Review of a minibinder against an Lrp family regulator

The target was an Lrp family DNA-binding transcriptional regulator from Actinomycetota.

Target sequence: MHPLRLDDLDRNIIARLVENGRESFAALGLRVGLSTAATKRRVDRLRAEGVIRRFTAEIEPTALGWTIEAFVELYCEGRVPPDGMRELALSIPEVSEAYTVTGEADGILLVRASDAAHFERVLGVIRNHPGVSRTRSAVVLSHL

Starting binder: MSEQQRDYFSWMQRVLAWLERNLEELAKIDNPRERRKFYEFIRPQIKVSKQLFERYRKEGLLTEENIREVDERLKRIERRFRELS

Predicted starting complex, target first:
């Protein structure tokens, strides 16, 4: 992704879309001081350049049957190729994000599961994952 | 065999053992819906394991002997996976 020849109007458009991705070009234009057509052209350019990667929806996880969301810290031993570890972790469908991090843990996974029993099974597979010596879970109670 | 090749071979052996354990668990599932879910849970793990193996082979991180062993074991894993579908 290229950083970026974003002017102030582009930045204002982006800021508005972060708050409301369904704002019409007319409404967006009024807020940033552009015609509907000029606003559309800018949004189209931002999409074509990859600055706006996609428009999407954030879905309540429980509507999809996911009642557990957790950050799972990985503590690894020794001779583990980092890229192989990450790719294998992401091969687990319930793992939606995986990161190597600084600090005590070696990695952090974002895990979603339908219930506590499902989560326990996923943790079992993660704990047995090649190179992982132990895990530490923090179940998400709410989003702030 | 270099120390690096030994480390990568040991890692691949652990990956293969992990896949084999998951297949053993799959084989124990009687409920058809849960079995299908676990089957689809395993599929991407096999795919990524094959990709890692191919990369390590291509980069010279495994000896010819190690490549032969991993390849044969991975083929057995894939065959077993298809049989459990």
């Amino acid at each position: 992704m290229h950083p970026l020849r974003l002017d102030d109007l582009d930045r204002n458009i982006i800021a508005r879309l972060v708050e409301n991705g369904r704002e019409s070009f007319a409404a967006l234009g009024l807020r940033v001081g552009l015609s509907t057509a000029a606003t559309k052209r800018r949004v189209d350019r931002l999409r074509a350049e990859g600055v706006i990667r996609r428009f999407t929806a954030e879905i309540e996880p429980t509507a999809l049957g996911w009642t557990i969301e957790a950050f799972v810290e990985l503590y690894c031993e020794g001779r583990v190729p980092p890229d192989g570890m990450r790719e294998l972790a992401l091969s687990i469908p319930e793992v939606s994000e995986a990161y190597t991090v600084t600090g005590e843990a070696d990695g952090i996974l974002l895990v979603r599961a339908s219930d506590a029993a499902h989560f326990e099974r996923v943790l079992g597979v993660i704990r047995n994952h090649p190179g992982v010596s132990r895990t530490r879970s923090a179940v998400v109670l709410s989003h702030l | 065999m270099s120390e690096q090749q030994r480390d990568y071979f040991s890692w691949m052996q652990r990956v293969l053992a992990w896949l084999e354990r998951n297949l053993e668990e799959l084989a124990k599932i009687d409920n058809p819906r849960e079995r299908r879910k676990f089957y689809e849970f395993i599929r991407p793990q096999i795919k990524v394991s094959k990709q890692l193996f191919e990369r390590y082979r291509k980069e010279g991180l495994l000896t010819e002997e190690n490549i032969r062993e991993v390849d044969e074991r991975l083929k057995r894993i894939e065959r077993r996976f298809r049989e459990l579908s």

All structures and binding outcomes described here were computational predictions, and none was measured.

Trial 1 made Q45→N in the binder's second helix, where the glutamine had only grazed target L88, S91 and I92. The modelled interaction got weaker, and the variant could not be placed reliably on the target. Asparagine holds the same amide on a shorter arm, so reach may have mattered, though such light contacts explained little.

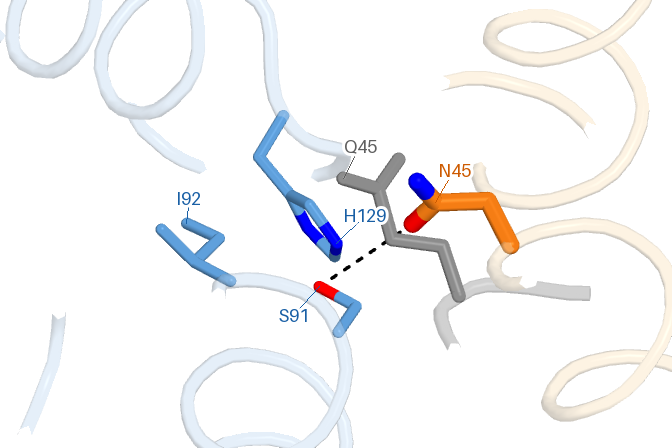
Binder edit Q45→N beside target S91, I92 and H129, with the old side chain in gray, the new one in orange and target residues in blue. These views use one predicted model apiece and draw its polar contacts as dashes; the text counts only contacts that most of the models share.

Trial 2 made W11→L + W18→N in the first helix. W11 had rested against target V80, P81, G84, M85, L88 and P130, and W18 against target L88, V125, N128, H129 and P130. The pair weakened the modelled interaction and left the binder's position uncertain. Smaller side chains probably could not cover this largely nonpolar surface as the broad rings had, but neither edit could be blamed individually.

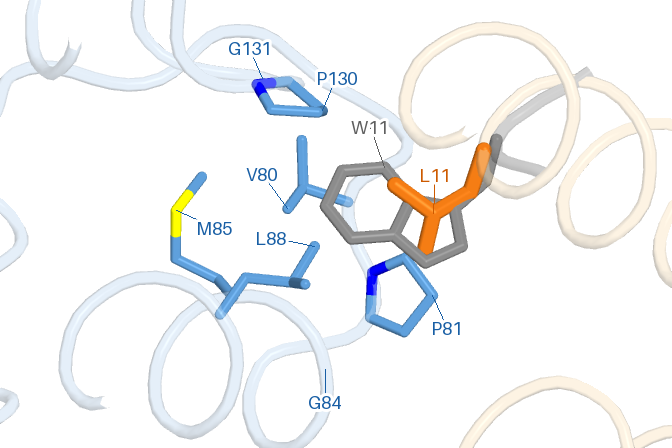
Binder edit W11→L, overlaid on the earlier pose, near target V80, P81, L88 and P130.

Trial 3 made W18→D alone, replacing the ring that lay among target L88, V125 and N128 to P130. The modelled interaction was weaker, with no dependable arrangement of the complex. Aspartate likely gave up nonpolar contact while adding a charge that would be costly to bury.

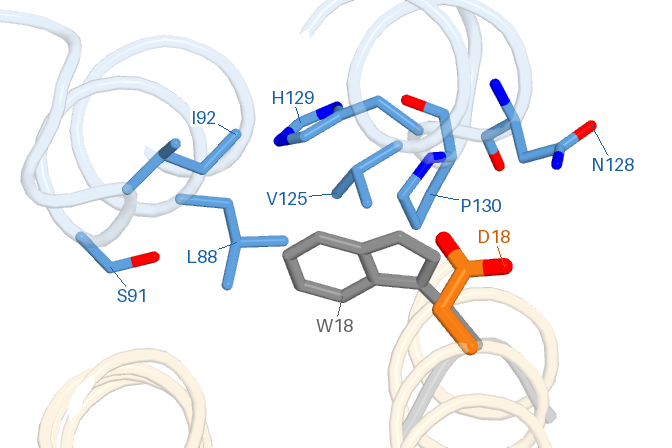
Binder edit W18→D, overlaid on the earlier pose, near target L88, V125, H129 and P130.

Trial 4 combined D7→Y + W11→E in the first helix. D7 had formed a salt bridge with target R79, and W11 had covered the patch around target P81 and L88. The modelled interaction lost strength, and no trustworthy pose emerged. Either the missing charge pair or an acid on a nonpolar patch could have been responsible.

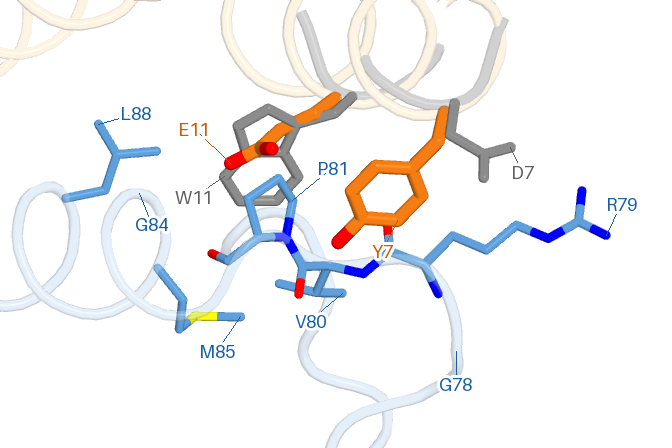
Binder edits D7→Y + W11→E, overlaid on the earlier pose, near target R79, V80, P81 and L88.

Trial 5 made E3→H + R55→D. E3, early in the first helix, had brushed target R79, while R55 in the second helix had a salt bridge to target E87. The result was a weaker modelled interaction with unresolved geometry. Putting an acid opposite target E87 plausibly turned attraction into repulsion, although the histidine may have contributed too.

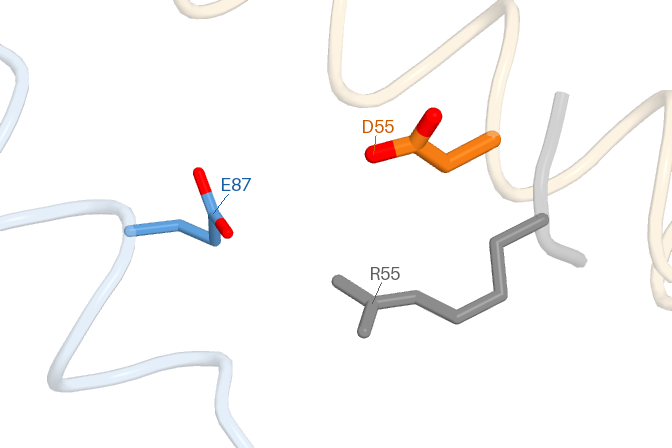
Binder edit R55→D beside target E87.

Trial 6 made F41→Y + L52→R in the second helix. F41 had contacted target I92, P93, E94 and V125, and L52 had contacted target G84 and L88. The modelled interaction weakened, and the new contacts could not be established. Both edits brought polar groups to mostly nonpolar contacts, and either might have been poorly accommodated.

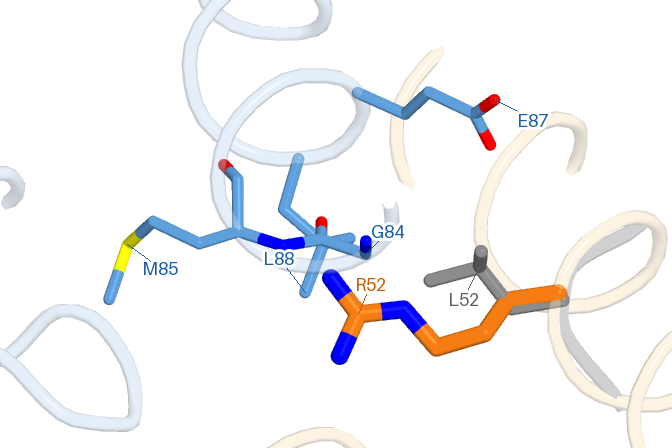
Binder edit L52→R, overlaid on the earlier pose, near target G84, M85, E87 and L88.

Trial 7 made V48→I in the second helix, where valine had sat against target E87, L88 and S91. This made the modelled interaction weaker and the placement unreliable. Isoleucine adds just one carbon, which suggested that this spot had little spare room.

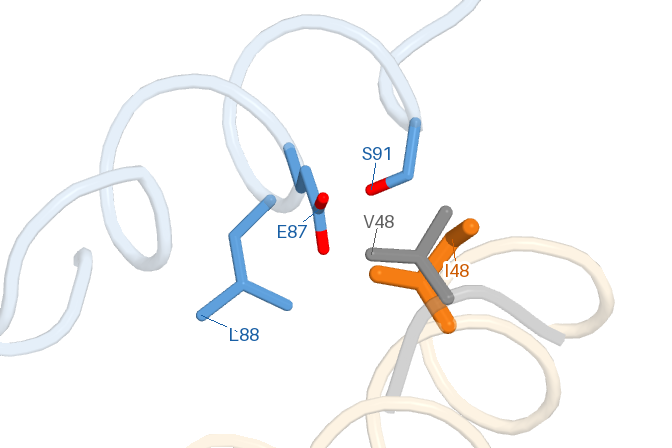
Binder edit V48→I beside target E87, L88 and S91.

Trial 8 paired D7→E + N22→F in the first helix. D7 had been the salt bridge partner of target R79, and N22 had lightly touched target V125. The modelled interaction came out weaker, without a settled pose. Glutamate kept the charge, so its extra length or the bulk of the new ring may have disturbed the fit.

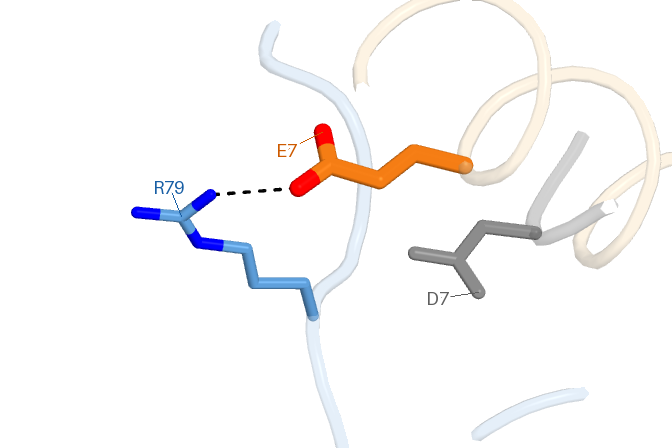
Binder edit D7→E beside target R79.

Trial 9 made Q45→L, replacing the glutamine that skimmed target L88, S91 and I92. The modelled interaction got weaker and gave no credible placement, so the starting binder remained the working design. Since both a shorter amide and a nonpolar side chain fell short, the position may have needed glutamine's length and polarity together.

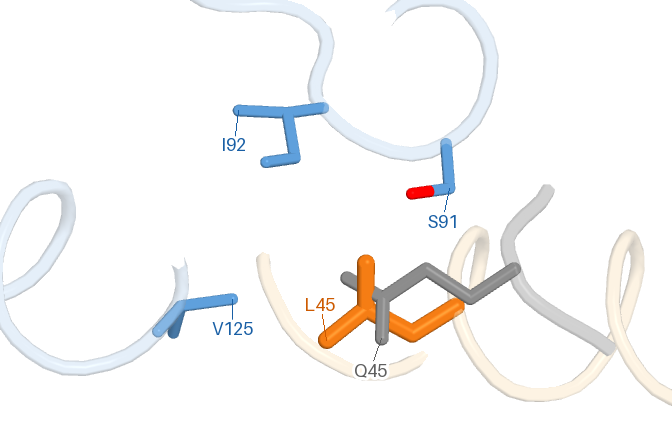
Binder edit Q45→L beside target S91, I92 and V125.

Trial 10 made F41→L, removing the ring that had lain against target I92, P93, E94 and V125. The modelled interaction got stronger, and this variant became the working design. Leucine touched only target V125, but the first helix's contacts also changed. Binder W11 gained target H129 and G131 while losing M85 and L88, binder R14 gained target P130, and binder V15 lost target L88. The smaller side chain may have let the whole binder settle differently, closer to the target loop around P130.

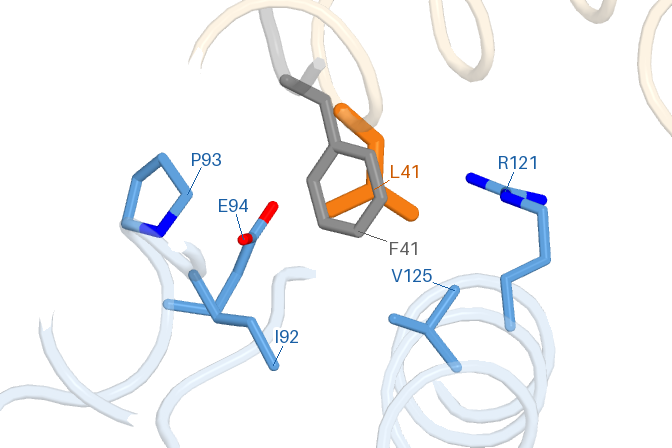
Binder edit F41→L beside target I92, P93, E94, R121 and V125.

Trial 11 made W18→I. In the new working design, W18 had contacted target L88, V125, N128, H129 and P130 and hydrogen bonded to the backbone of target V125. The modelled interaction became much weaker, and the binder had no reliable seat. Nonpolar character alone was apparently insufficient, since isoleucine has neither tryptophan's flat surface nor its ring NH donor.

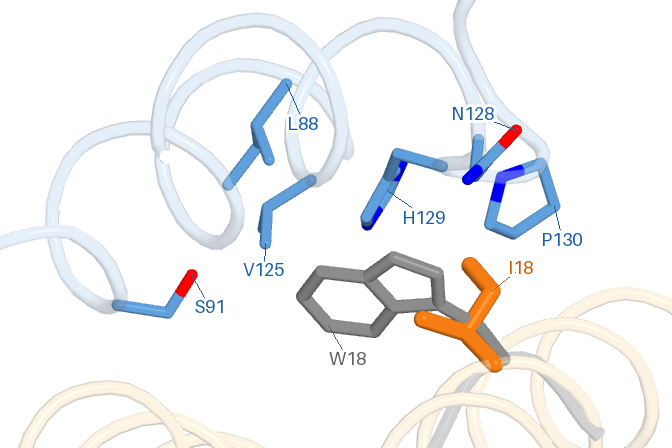
Binder edit W18→I, overlaid on the earlier pose, near target L88, V125, N128 and P130.

Trial 12 made V48→R + R55→N in the second helix. By then V48 lay against target E87, L90 and S91, and R55 paired with target D83. The modelled interaction was weaker than the working design's. Binder R48 still touched target L90 and S91 and formed a salt bridge with E87, but it also came near the positive charge of target R86. Binder N55 made no lasting contact. Repulsion, the lost bridge to target D83, or both probably outweighed the new charge pair.

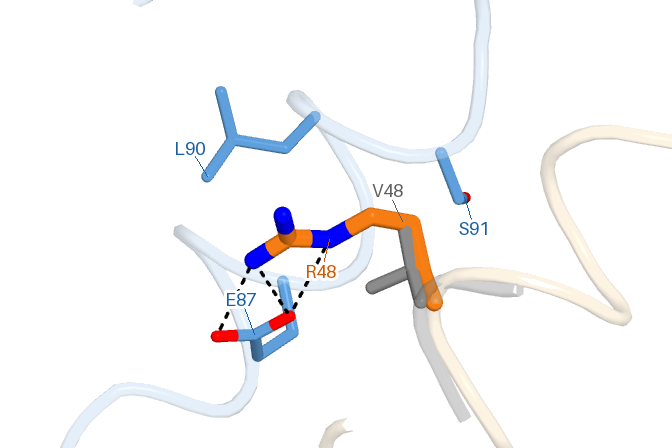
Binder edit V48→R beside target E87, L90 and S91.

Trial 13 made K37→M in the second helix, where lysine had no consistent contact with the target. The edit strengthened the modelled interaction and joined F41→L in the working design. Methionine lay against target H118 and R121. It likely helped by extending the interface along that target helix, since a histidine ring and an arginine's carbon chain both offer surfaces for packing.

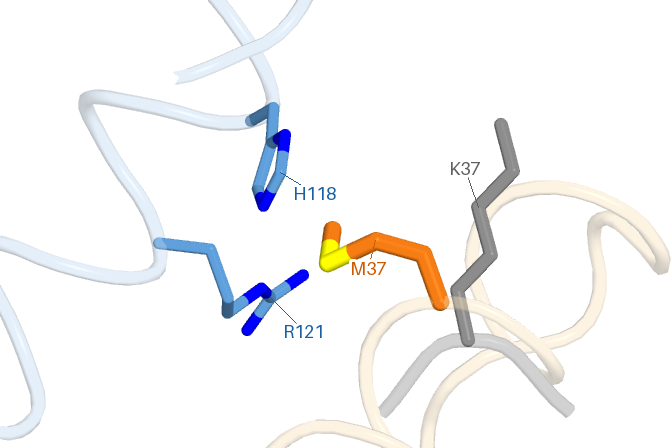
Binder edit K37→M beside target H118 and R121.

Trial 14 made M37→R + P44→Q in the second helix. M37 had touched target H118 and R121, and P44 had touched target S91 and P93. The modelled interaction grew stronger, and both edits were carried forward. Binder R37 kept contact with target H118 and hydrogen bonded to target S114. Binder Q44 kept the proline's partners and added a hydrogen bond to the backbone of target L90. Elsewhere, binder E34 gained a salt bridge with target R121, while binder L41 lost the contacts it then had with target R121, V122 and V125. The new polar bonds may have driven the gain, and removing a proline may have steadied the helix, but neither edit was tested alone.

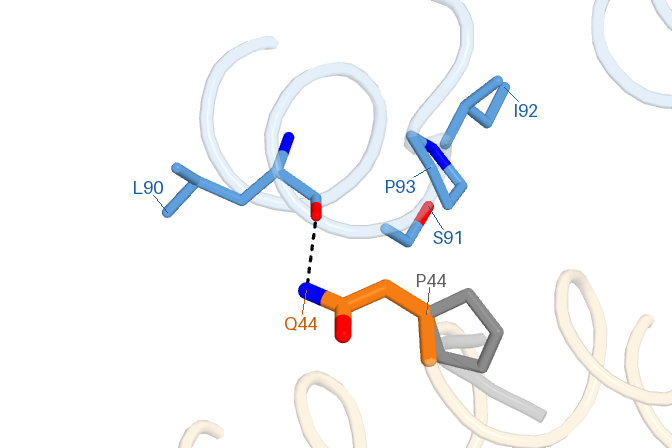
Binder edit P44→Q beside target L90, S91, I92 and P93.

Trial 15 made L52→Q in the second helix, where leucine by then only skirted target D83 and E87. The modelled interaction was essentially unchanged, and the edit was not kept. Glutamine lay against target E87, binder R55 gained a salt bridge to that same residue, and binder L41 reached target I92. These additions brought no clear benefit, perhaps because position 52 had become peripheral.

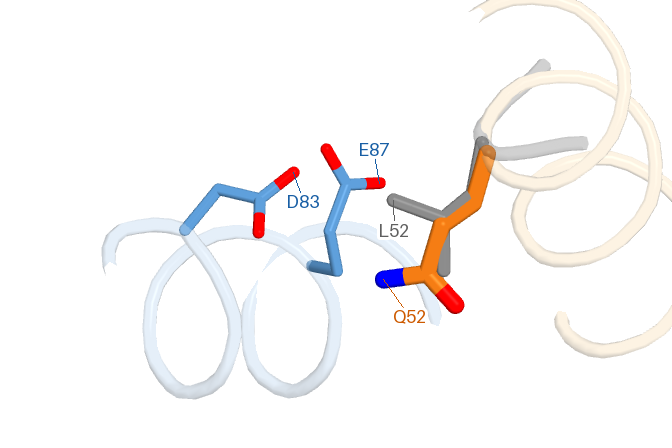
Binder edit L52→Q beside target D83 and E87.

Trial 16 made F38→L in the second helix, where the ring had pressed against target R121 and V125. The modelled interaction weakened sharply, with no convincing pose, and F38 stayed. Leucine probably lacked the reach and flat face to span those residues. The same substitution had helped at binder position 41, so the value of a ring evidently depended on its surroundings.

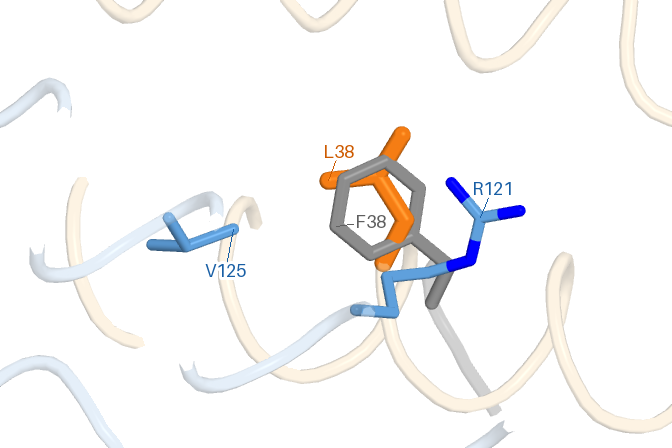
Binder edit F38→L, overlaid on the earlier pose, near target R121 and V125.

The best design overall came from trial 14 and differed from the start by K37→R + F41→L + P44→Q. Its modelled interaction was far stronger than the starting binder's, and its interface was predicted with confidence.

Final binder: MSEQQRDYFSWMQRVLAWLERNLEELAKIDNPRERRRFYELIRQQIKVSKQLFERYRKEGLLTEENIREVDERLKRIERRFRELS

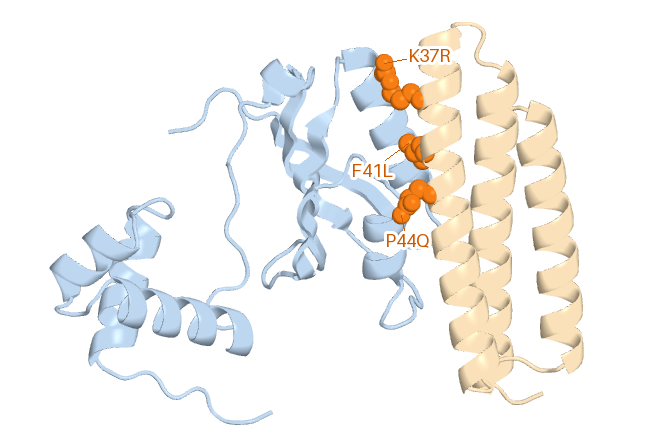
The whole final complex, with the target in pale blue, the binder in pale orange and the side chains that differ from the start as orange spheres.

The predictions favored large aromatic side chains at the heart of the interface. The clearest cases were binder W18, against target L88, V125 and N128 to P130, and binder F38, against target R121 and V125. Binder W11, between the target loops around P81 and P130, appeared to play a similar part, though it was only changed alongside other residues. Elsewhere, smaller was preferred: leucine over phenylalanine at binder position 41, and valine over isoleucine at 48.

Around that core, the predictions favored polar side chains that could reach a partner. Binder R37 and Q44, supported as a pair, hydrogen bonded to target S114 and the L90 backbone. Binder acids E3 and D7 faced target R79, binder E34 faced target R121, and binder R55 faced target D83. Glutamine was the best residue tried at binder position 45, while 52 accepted leucine or glutamine. The changes to avoid, by these predictions, were shrinking the aromatic anchors or making them acidic and, less certainly, removing the outer charge pairs or placing a positive charge near target R86.